A nanobody against a PadR N-terminal domain: reading an interface one mutation at a time

The target is the N-terminal domain of a PadR-type transcription regulator from an alphaproteobacterium, a family known for binding DNA through a winged helix fold. The chain studied may be one domain of the full protein.

Target sequence: MKRNRPLSSQAQDLLAILASAPNDWCYGYELMKATGIKSGTLYPVLMRLDERGLLESKWTPPDVEGKPPRHAYRLTDAGLKAAREVKASSPTLTSFKEQTA

The site combined three kinds of surface. Helical residues supplied G28, Y29, S39, G40, Y43, P44, L46, M47 and D50. Strands supplied L55, S57, W59, R70, H71 and Y73. Loops added Y27 and the stretch from P61 to P69, which is rich in proline and also holds G66 and K67. The surface was thus largely aromatic and hydrophobic, with a few charged and polar groups among the rings.

The binder was a nanobody, a single antibody domain that reaches its target mainly through three variable loops, the CDRs. Numbering runs sequentially along each chain and does not follow an antibody scheme.

Starting binder: QVQLQESGGGLVQAGGSLRLSCAASEHILIITAVGWFRQAPGKEREFVAAILYFFDSPYYADSVKGRFTISRDNAKRTQYLQMSSLKPEDTAVYYCAAREKYSDTVGESDMDYWGQGTQVTVSS

Here is the predicted structure of the unmutated complex.
């Protein structure tokens, strides 16, 4: 069995960004800006995270009459756990800091 | 050229129900959202409902929330608008629309393909 199946680099980037502010609801355009991932890749990755139960979403109602609603995203508890596992399995600058400091 | 076709419109008494259908004339390679809009005589076209396909996430205008349900049959590539508890103010031409481009919002300007419209008339 394979418990640590690798996620794509784009999925890992999204997990990291979403995990950095786990209580905040984020919009897709903010995630594109933060990661450099384009919409044609971003939204399918978000959809796959949602299908796996790692992501939750909600509609943000319009603040002003006539404005369209906006869909927002946040990690579930399972998504936060997955983000920690990705971080733990990556080589980090923390190792360099421990050696050089 | 992809075109959408609405069906199921007609005359119904207040309090009644009606189910609109929307089918594509050709297969659209990727659909990211579908929606319904309506236009009463002398008024601007307004948003009714939409669903984000990738998230199966519907959104409804306040005026129809709890009375209308958007749904789809992926095998038939058909979307539906189930309308219940209809009121005379629901009288309009109803348009279905579909989007290929990705967006966090669902509005008229987000839609790439439009149907020709189907008349719904709700009498007292």
């Amino acid at each position: 069995m394979k418990r640590n199946r690798p996620l794509s680099s784009q999925a890992q980037d999204l997990l990291a960004i979403l995990a950095s502010a786990p209580n905040d609801w984020c919009y897709g355009y903010e995630l594109m800006k933060a990661t450099g991932i384009k919409s044609g890749t971003l939204y399918p990755v978000l959809m796959r995270l949602d299908e796996r139960g790692l992501l939750e979403s909600k509609w943000t109602p319009p603040d002003v009459e006539g404005k369209p609603p906006r869909h927002a995203y946040r990690l579930t508890d399972a998504g936060l756990k997955a983000a920690r596992e990705v971080k733990a399995s990556s080589p980090t600058l923390t190792s360099f800091k421990e050696q050089t400091a | 050229q992809v075109q959408l076709q609405e069906s199921g419109g007609g005359l119904v008494q207040a309090g009644g129900s009606l189910r609109l259908s929307c089918a594509a004339s050709e297969h659209i390679l990727i659909i990211t959202a579908v929606g319904w809009f309506r236009q009463a005589p002398g008024k601007e076209r307004e948003f009714v409902a939409a669903i984000l396909y990738f998230f199966d996430s519907p959104y409804y205008a306040d005026s129809v929330k709890g009375r209308f349900t958007i749904s789809r049959d992926n095998a038939k590539r058909t979307q539906y608008l189930q309308m219940s508890s209809l009121k005379p103010e629901d009288t309009a031409v109803y348009y279905c629309a579909a989007r290929e481009k990705y967006s966090d919002t669902v509005g008229e300007s987000d839609m790439d393909y439009w149907g020709q419209g189907t008349q719904v008339t709700v009498s007292s």

In the starting model, CDR2 and CDR3 did most of the work. From CDR2, L52 lay against the target's W59 and H71, F54 and F55 covered the helix around M47, and Y59 rested on W59 and P69. From CDR3, Y102 sat on the helix near Y43, while D104 made hydrogen bonds with G28, Y29, Y43 and H71. Wherever this text speaks of an effect on binding, it means a computed prediction; the structures were modelled too, and nothing here was measured. Each round altered the current lead, meaning the best design so far, and a variant replaced it only by ranking higher.

1. The first round combined the CDR2 mutations L52S and P58V, and the pair ranked higher than the starting design in the predictions, becoming the current lead. L52 had packed against the target's W59 and H71; S52 kept only W59. P58 had made a hydrogen bond to W59 through its backbone, whereas V58 merely grazed that residue. Elsewhere the binder's F47 gained contacts with P68 and P69, but its D62 came near the target's E65, which has the same charge. Less bulk at position 52 may have helped, though the pair was not separated and the contacts alone do not explain the gain.

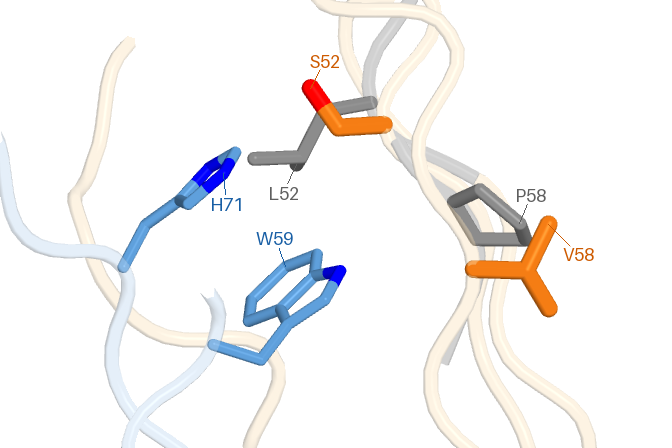
Close-up of L52S and P58V with target residues W59 and H71; the old side chains are gray, the new ones orange and the target's residues blue. Only one of the repeated predictions is pictured each time, with dashes for its possible hydrogen bonds; the description keeps to bonds found in a majority of the models.

2. Round two joined F55V in CDR2 to T105V in CDR3, and the variant ranked far lower in the predictions, so the current lead stayed. F55 had filled a pocket lined by the target's L46, D50, S57, H71 and Y73, and T105 had packed against R70. The model offered no dependable placement for either valine, so their new contacts cannot be read. Valine is much smaller than phenylalanine and probably filled less of that space, but T105V may have shared in the damage.

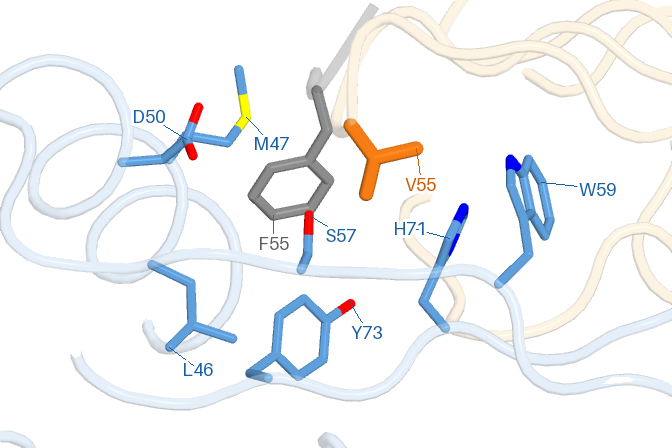
Close-up of F55V with target residues L46, M47, D50, S57, W59, H71 and Y73.

3. The next mutation was V58T, in CDR2, and its predicted effect was negative; V58 was kept. Both side chains only skimmed the target's W59, so direct contact hardly changed. Around them, T105 picked up a contact with P68, F47 lost its own contact there, and the binder's D62 no longer sat close to the like-charged E65. Valine and threonine are similar in size, so the likelier difference is polarity, with the greasier side chain better suited to a place beside W59. The contacts themselves do not settle the matter.

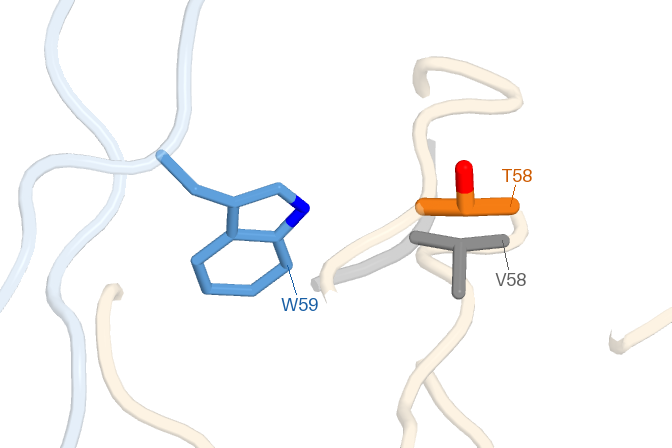
Close-up of V58T with target residue W59.

4. Round four paired Y59I, at the end of CDR2, with G107V in CDR3. The modelled interaction became much weaker, and neither mutation was carried forward. Y59 had spread its ring over the target's W59, P61, P62 and P69, while G107 had only just reached P68. No reliable position emerged for I59 or V107. Isoleucine is hydrophobic but has no aromatic ring, which may matter on a surface made of tryptophan and prolines. The added bulk at 107 could also have contributed, and this round cannot divide the blame.

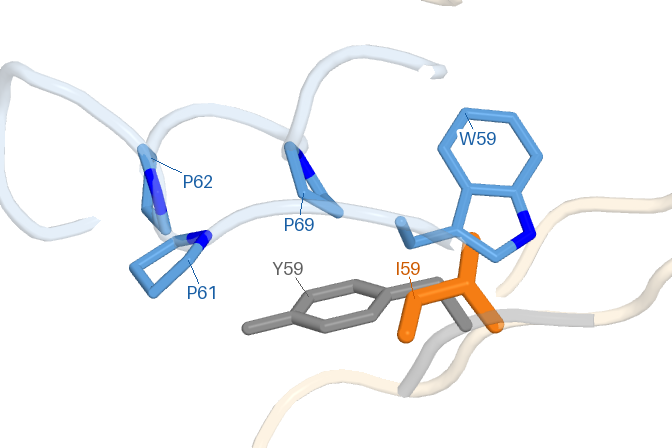
Close-up of Y59I with target residues W59, P61, P62 and P69.

5. S52Q was tested alone in round five and ranked lower in the predictions, leaving S52 in the current lead. On contacts, the newcomer looked like an improvement: Q52 still packed against the target's W59 and added a hydrogen bond with H71. Yet the prediction went the other way. Glutamine is considerably larger than serine, and fitting it in may have cost more than the extra bond returned. The round is a useful reminder that a hydrogen bond gained in a model is not automatically a gain in predicted affinity.

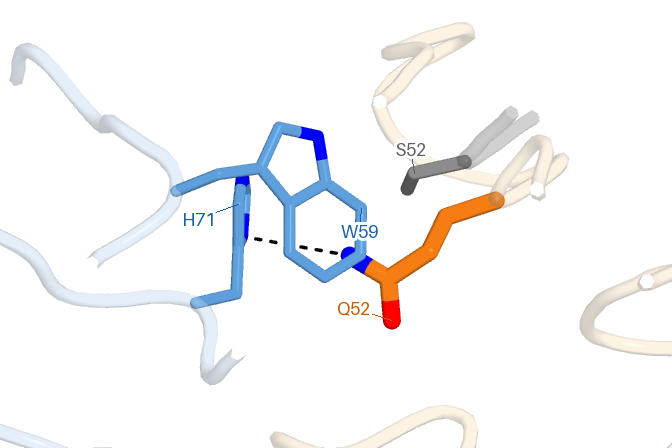
Close-up of S52Q with target residues W59 and H71.

6. Round six changed two CDR2 positions together, F55I and S57G, and the variant ranked about level with the current lead, which was retained. I55 kept contacts with the target's D50, S57 and Y73 but gave up L46 and H71. The binder's own S57 had made hydrogen bonds with W59 and H71; G57, lacking a side chain, just brushed W59. In exchange F54 reached Y73, and D62 moved out of range of the like-charged E65, though Y102 lost G40. Isoleucine's remaining hydrophobic bulk may have limited the loss, but the contacts do not show why the balance came out even.

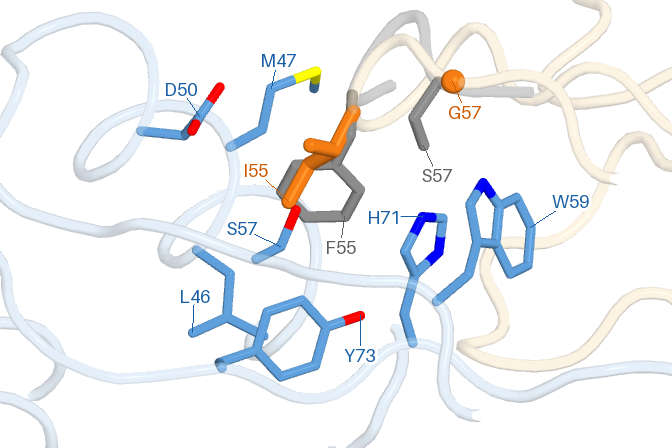
Close-up of F55I and S57G with target residues L46, M47, D50, S57, W59, H71 and Y73.

7. In CDR3, Y102L left the predicted effect essentially unchanged, and Y102 stayed in place. The tyrosine had packed against the target's G40, Y43 and P44, on the helical face of the site. L102 touched only Y43. Fewer neighbors might have suggested a weaker fit, but leucine is also hydrophobic, and that shared character may have been enough to hold the ranking steady.

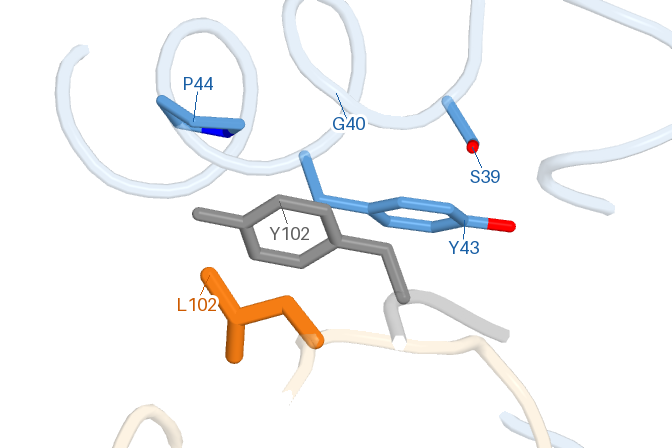
Close-up of Y102L with target residues S39, G40, Y43 and P44.

8. Round eight placed an acid next door with S103D, which ranked lower in the predictions and was not kept. S103 had made only slight contact with the target's Y43, and D103 did no better. The one other recorded change, D62 moving away from the target's like-charged E65, would normally be welcome, so the contacts do not account for the drop. One possibility is that a larger side chain was added where it found nothing new to hold.

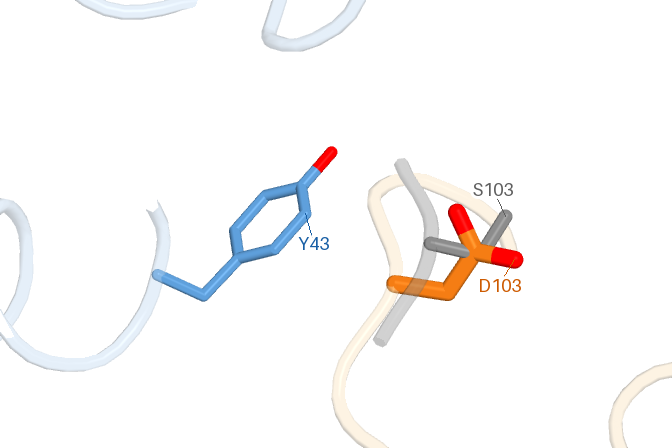
Close-up of S103D with target residue Y43.

9. The mutation S57T, in CDR2, strengthened the modelled interaction, and the variant became the current lead. S57 had made hydrogen bonds with the target's W59 and H71. T57 preserved both and added another to W59 from its own backbone. Serine and threonine both carry a hydroxyl group, so the polar character was conserved while one methyl group was added. The additional backbone bond is a plausible source of the improvement.

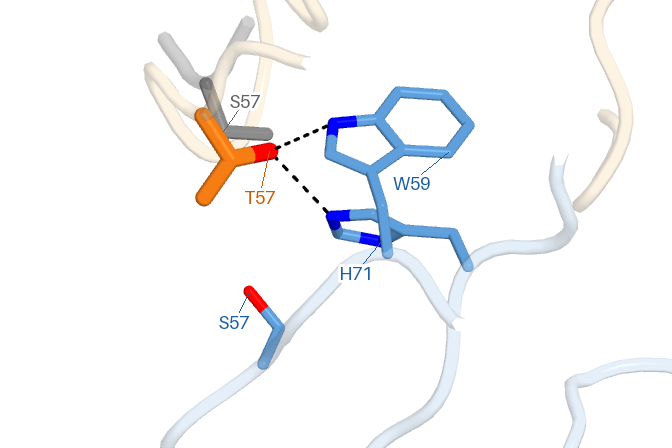
Close-up of S57T with target residues S57, W59 and H71.

10. Round ten returned to the end of CDR2 with Y59T, this time as a single change, and the variant ranked far lower in the predictions. T57 stayed in the current lead, and so did Y59. That tyrosine covered the target's W59, P61, P62 and P69, whereas the model could not place T59 with any assurance. Threonine keeps a hydroxyl but loses the aromatic ring and much of the size, so the ring is probably what this patch needed. Because nothing else was altered, the predicted loss belongs to position 59.

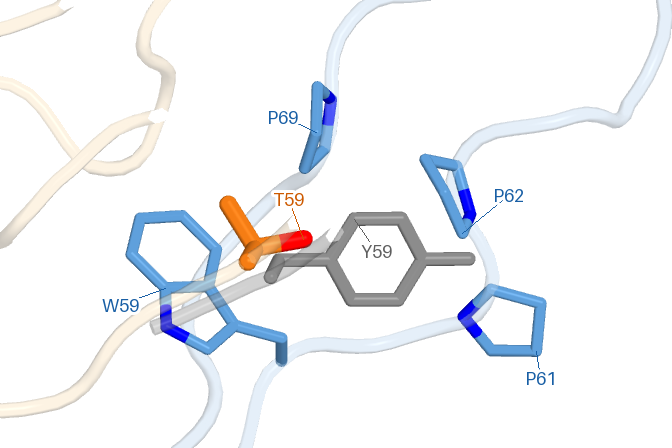
Close-up of Y59T with target residues W59, P61, P62 and P69.

11. With S103K, a basic side chain was tried in CDR3, and its predicted effect was negative; the current lead kept S103. K103, like the serine before it, made little contact with the target's Y43. Nearby, D104 gained packing against G28 but lost it against Y43, and Y102 let go of G40. Lysine is long as well as charged, and its bulk may have disturbed these neighbors without earning a contact of its own.

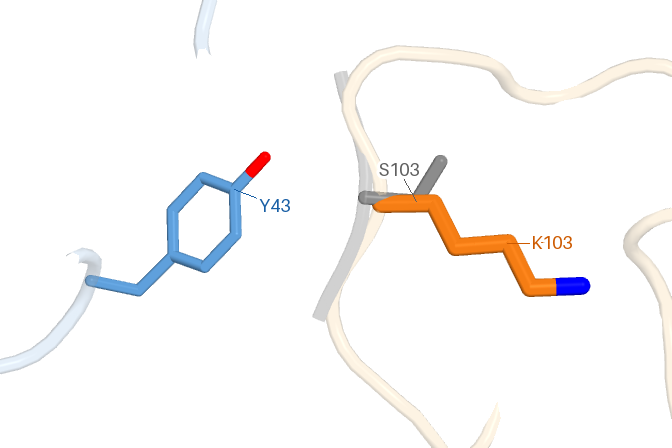
Close-up of S103K with target residue Y43.

12. Round twelve brought together the adjacent mutations Y102R and S103H, and the pair ranked lower in the predictions, so neither was adopted. Y102 had packed against the target's S39, G40, Y43 and P44; R102 retained only Y43 and P44. H103 made no more than light contact with Y43, as S103 had. Exchanging a mostly hydrophobic ring for a charged chain probably suited this face poorly, although the histidine may have played a part.

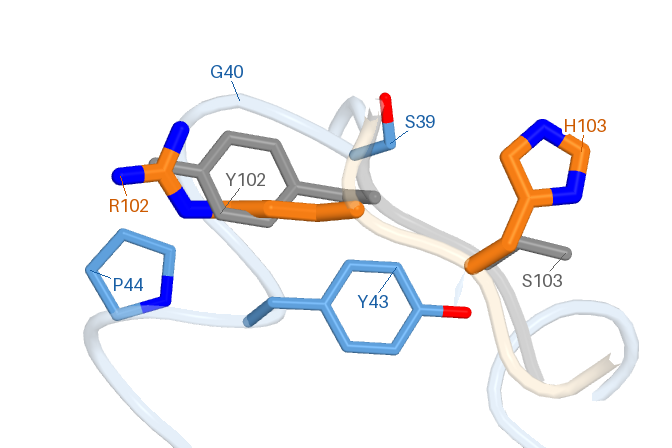
Close-up of Y102R and S103H with target residues S39, G40, Y43 and P44.

13. S52R in CDR2 and D104E in CDR3 were tested together, and the modelled interaction weakened greatly; the current lead was unchanged. S52 had packed against the target's W59. D104 was far more connected: its side chain made hydrogen bonds to the backbone of G28 and Y29, it also bonded with Y43, it packed against Y43 and R70, and its backbone paired with that of H71. Neither replacement received a dependable position. Glutamate has the same charge as aspartate but is longer, which may not fit so closely bonded a place. The large arginine is an equally possible culprit.

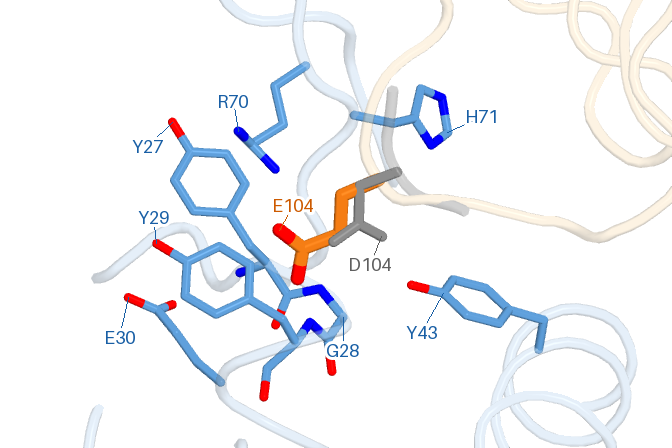
Close-up of D104E, laid onto the earlier design's pose, with target residues Y27, G28, Y29, E30, Y43, R70 and H71.

14. Round fourteen tested Y102N by itself, and the variant ranked far lower in the predictions; the tyrosine remained. Y102 had touched the target's S39, G40, Y43 and P44, and N102 kept only Y43. Contact count cannot be the whole explanation, since L102 had also kept only Y43 and held its ranking. What separates the two is polarity: asparagine is strongly polar and leucine is not, which suggests that this spot calls for a hydrophobic side chain.

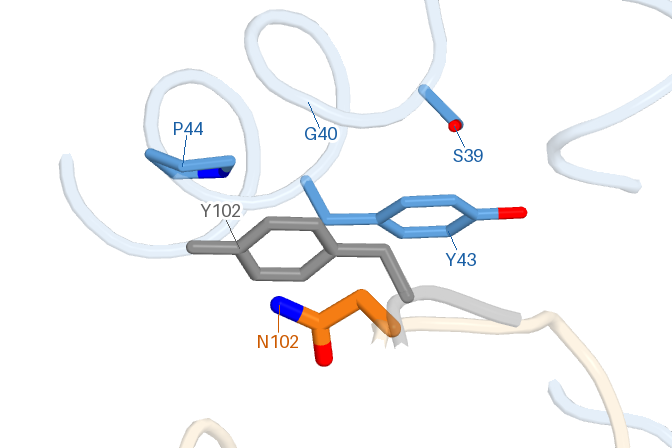
Close-up of Y102N with target residues S39, G40, Y43 and P44.

15. D104N, another single change in CDR3, had a strongly negative predicted effect, and D104 was retained. The aspartate's hydrogen bonds with the target's G28, Y29 and Y43, its packing against Y43 and R70, and its backbone pairing with H71 were all in place beforehand. For N104 the model gave no placement worth interpreting. Asparagine is almost the same size as aspartate but carries no charge, so the negative charge itself, close to the positive R70, was probably important.

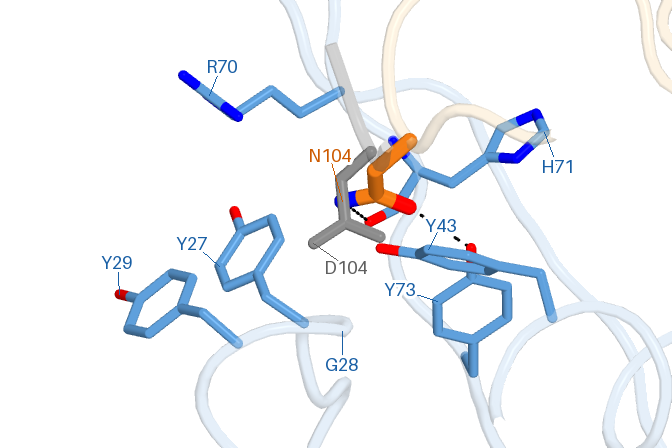
Close-up of D104N with target residues Y27, G28, Y29, Y43, R70, H71 and Y73.

16. Round sixteen combined two CDR3 mutations, S103G and G107D, and the pair ranked higher in the predictions, becoming the current lead. G103 lightly touched the target's Y43 and Y73, and D107 did little more than graze P68, as G107 had. The other recorded change was new packing between D104 and H71. Removing the side chain at 103 may have eased the fit of the neighboring aspartate, but G107D could have contributed as much, and such small changes in contact do not fully explain the result.

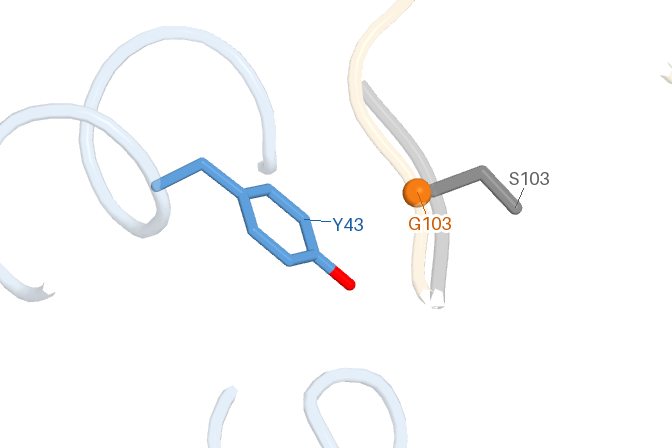
Close-up of S103G with target residue Y43.

17. S52L and G103S came next, both restoring residues found in the starting binder, and the variant ranked far lower in the predictions. The current lead kept S52 and G103. S52 had packed against the target's W59, and G103 had skimmed Y43 and Y73; the model settled on no reliable position for L52 or S103. Both mutations added bulk, which may have been unwelcome. Still, the starting design had carried these same two residues in a readable pose, so the size of the drop remains unexplained.

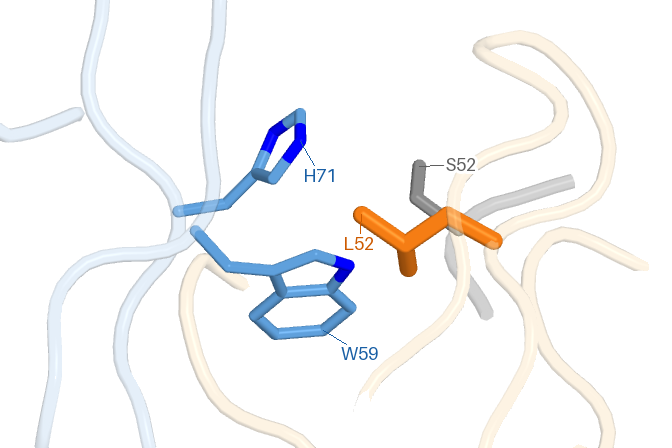
Close-up of S52L with target residues W59 and H71.

18. Round eighteen tested F54M in CDR2, and the modelled interaction became stronger, so the variant took over as the current lead. F54 had packed against the target's M47; M54 held that contact and added Y43. The binder's T57 also gained packing against H71, while V106 lost P69. Methionine is hydrophobic like phenylalanine but more flexible, which may have let it settle against both helix residues.

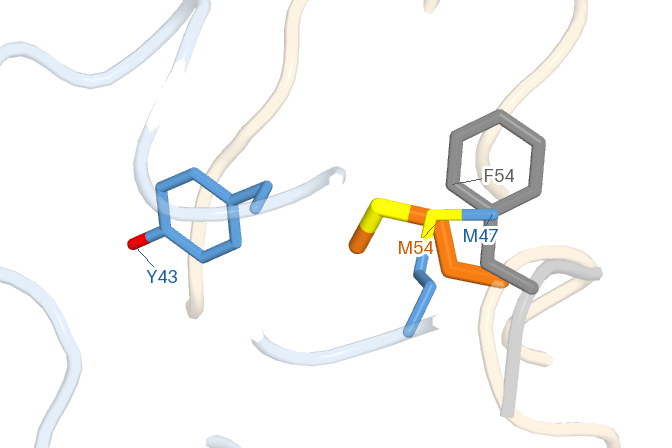
Close-up of F54M with target residues Y43 and M47.

That variant was the overall best, and it ranked far above the starting design in the predictions. It carried six mutations: L52S, F54M, S57T, P58V, S103G and G107D.

Final binder: QVQLQESGGGLVQAGGSLRLSCAASEHILIITAVGWFRQAPGKEREFVAAISYMFDTVYYADSVKGRFTISRDNAKRTQYLQMSSLKPEDTAVYYCAAREKYGDTVDESDMDYWGQGTQVTVSS

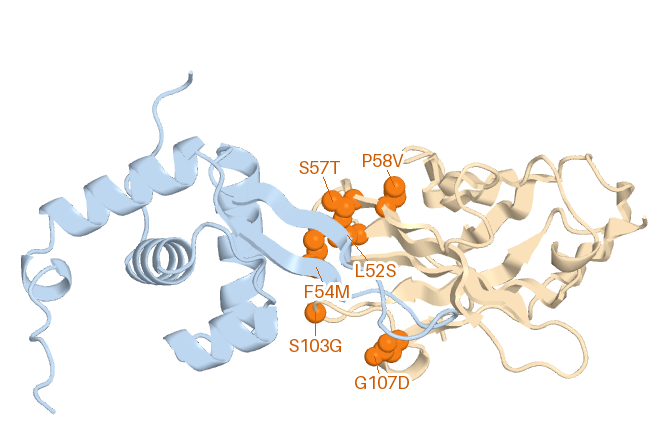
The whole final complex, with the target in pale blue, the binder in pale orange and the side chains that differ from the start shown as orange spheres.

What this target wants from a binder, as far as the predictions show, is a few well-anchored side chains with little excess bulk between them. The clearest anchor was D104. Removing its charge was severely penalized in a single change, and lengthening it was penalized alongside S52R, so the predictions favor aspartate itself facing G28, Y29, Y43 and R70. Position 59 called for an aromatic ring over W59 and the prolines: threonine failed badly in the predictions on its own, and isoleucine did so beside G107V.

On the helical face, position 102 favored a hydrophobic side chain. Tyrosine and leucine ranked alike, asparagine fell far behind, and arginine fared worse in company with S103H. Position 54 favored flexible methionine over phenylalanine against Y43 and M47. Position 55 seemed to need hydrophobic bulk, since isoleucine was tolerated and valine was not, though both were tested only in pairs.

Near W59 and H71, threonine at 57 was preferred to serine, while the glycine tested with F55I brought no net loss, so those hydrogen bonds look helpful rather than proven essential. Position 52 favored small serine; glutamine was worse alone, and arginine and leucine were worse in pairs. Valine at 58 outranked threonine. At 103 the predictions favored little or no side chain, as aspartate and lysine each lowered the ranking, though glycine's benefit was never separated from that of G107D. T105 was changed only together with F55 and remains unresolved.

The predictions therefore advise against trading the aromatic ring at 59 or the acid at 104, placing polar or charged groups at 102, and adding bulk at 52 or 103 merely to gain another contact.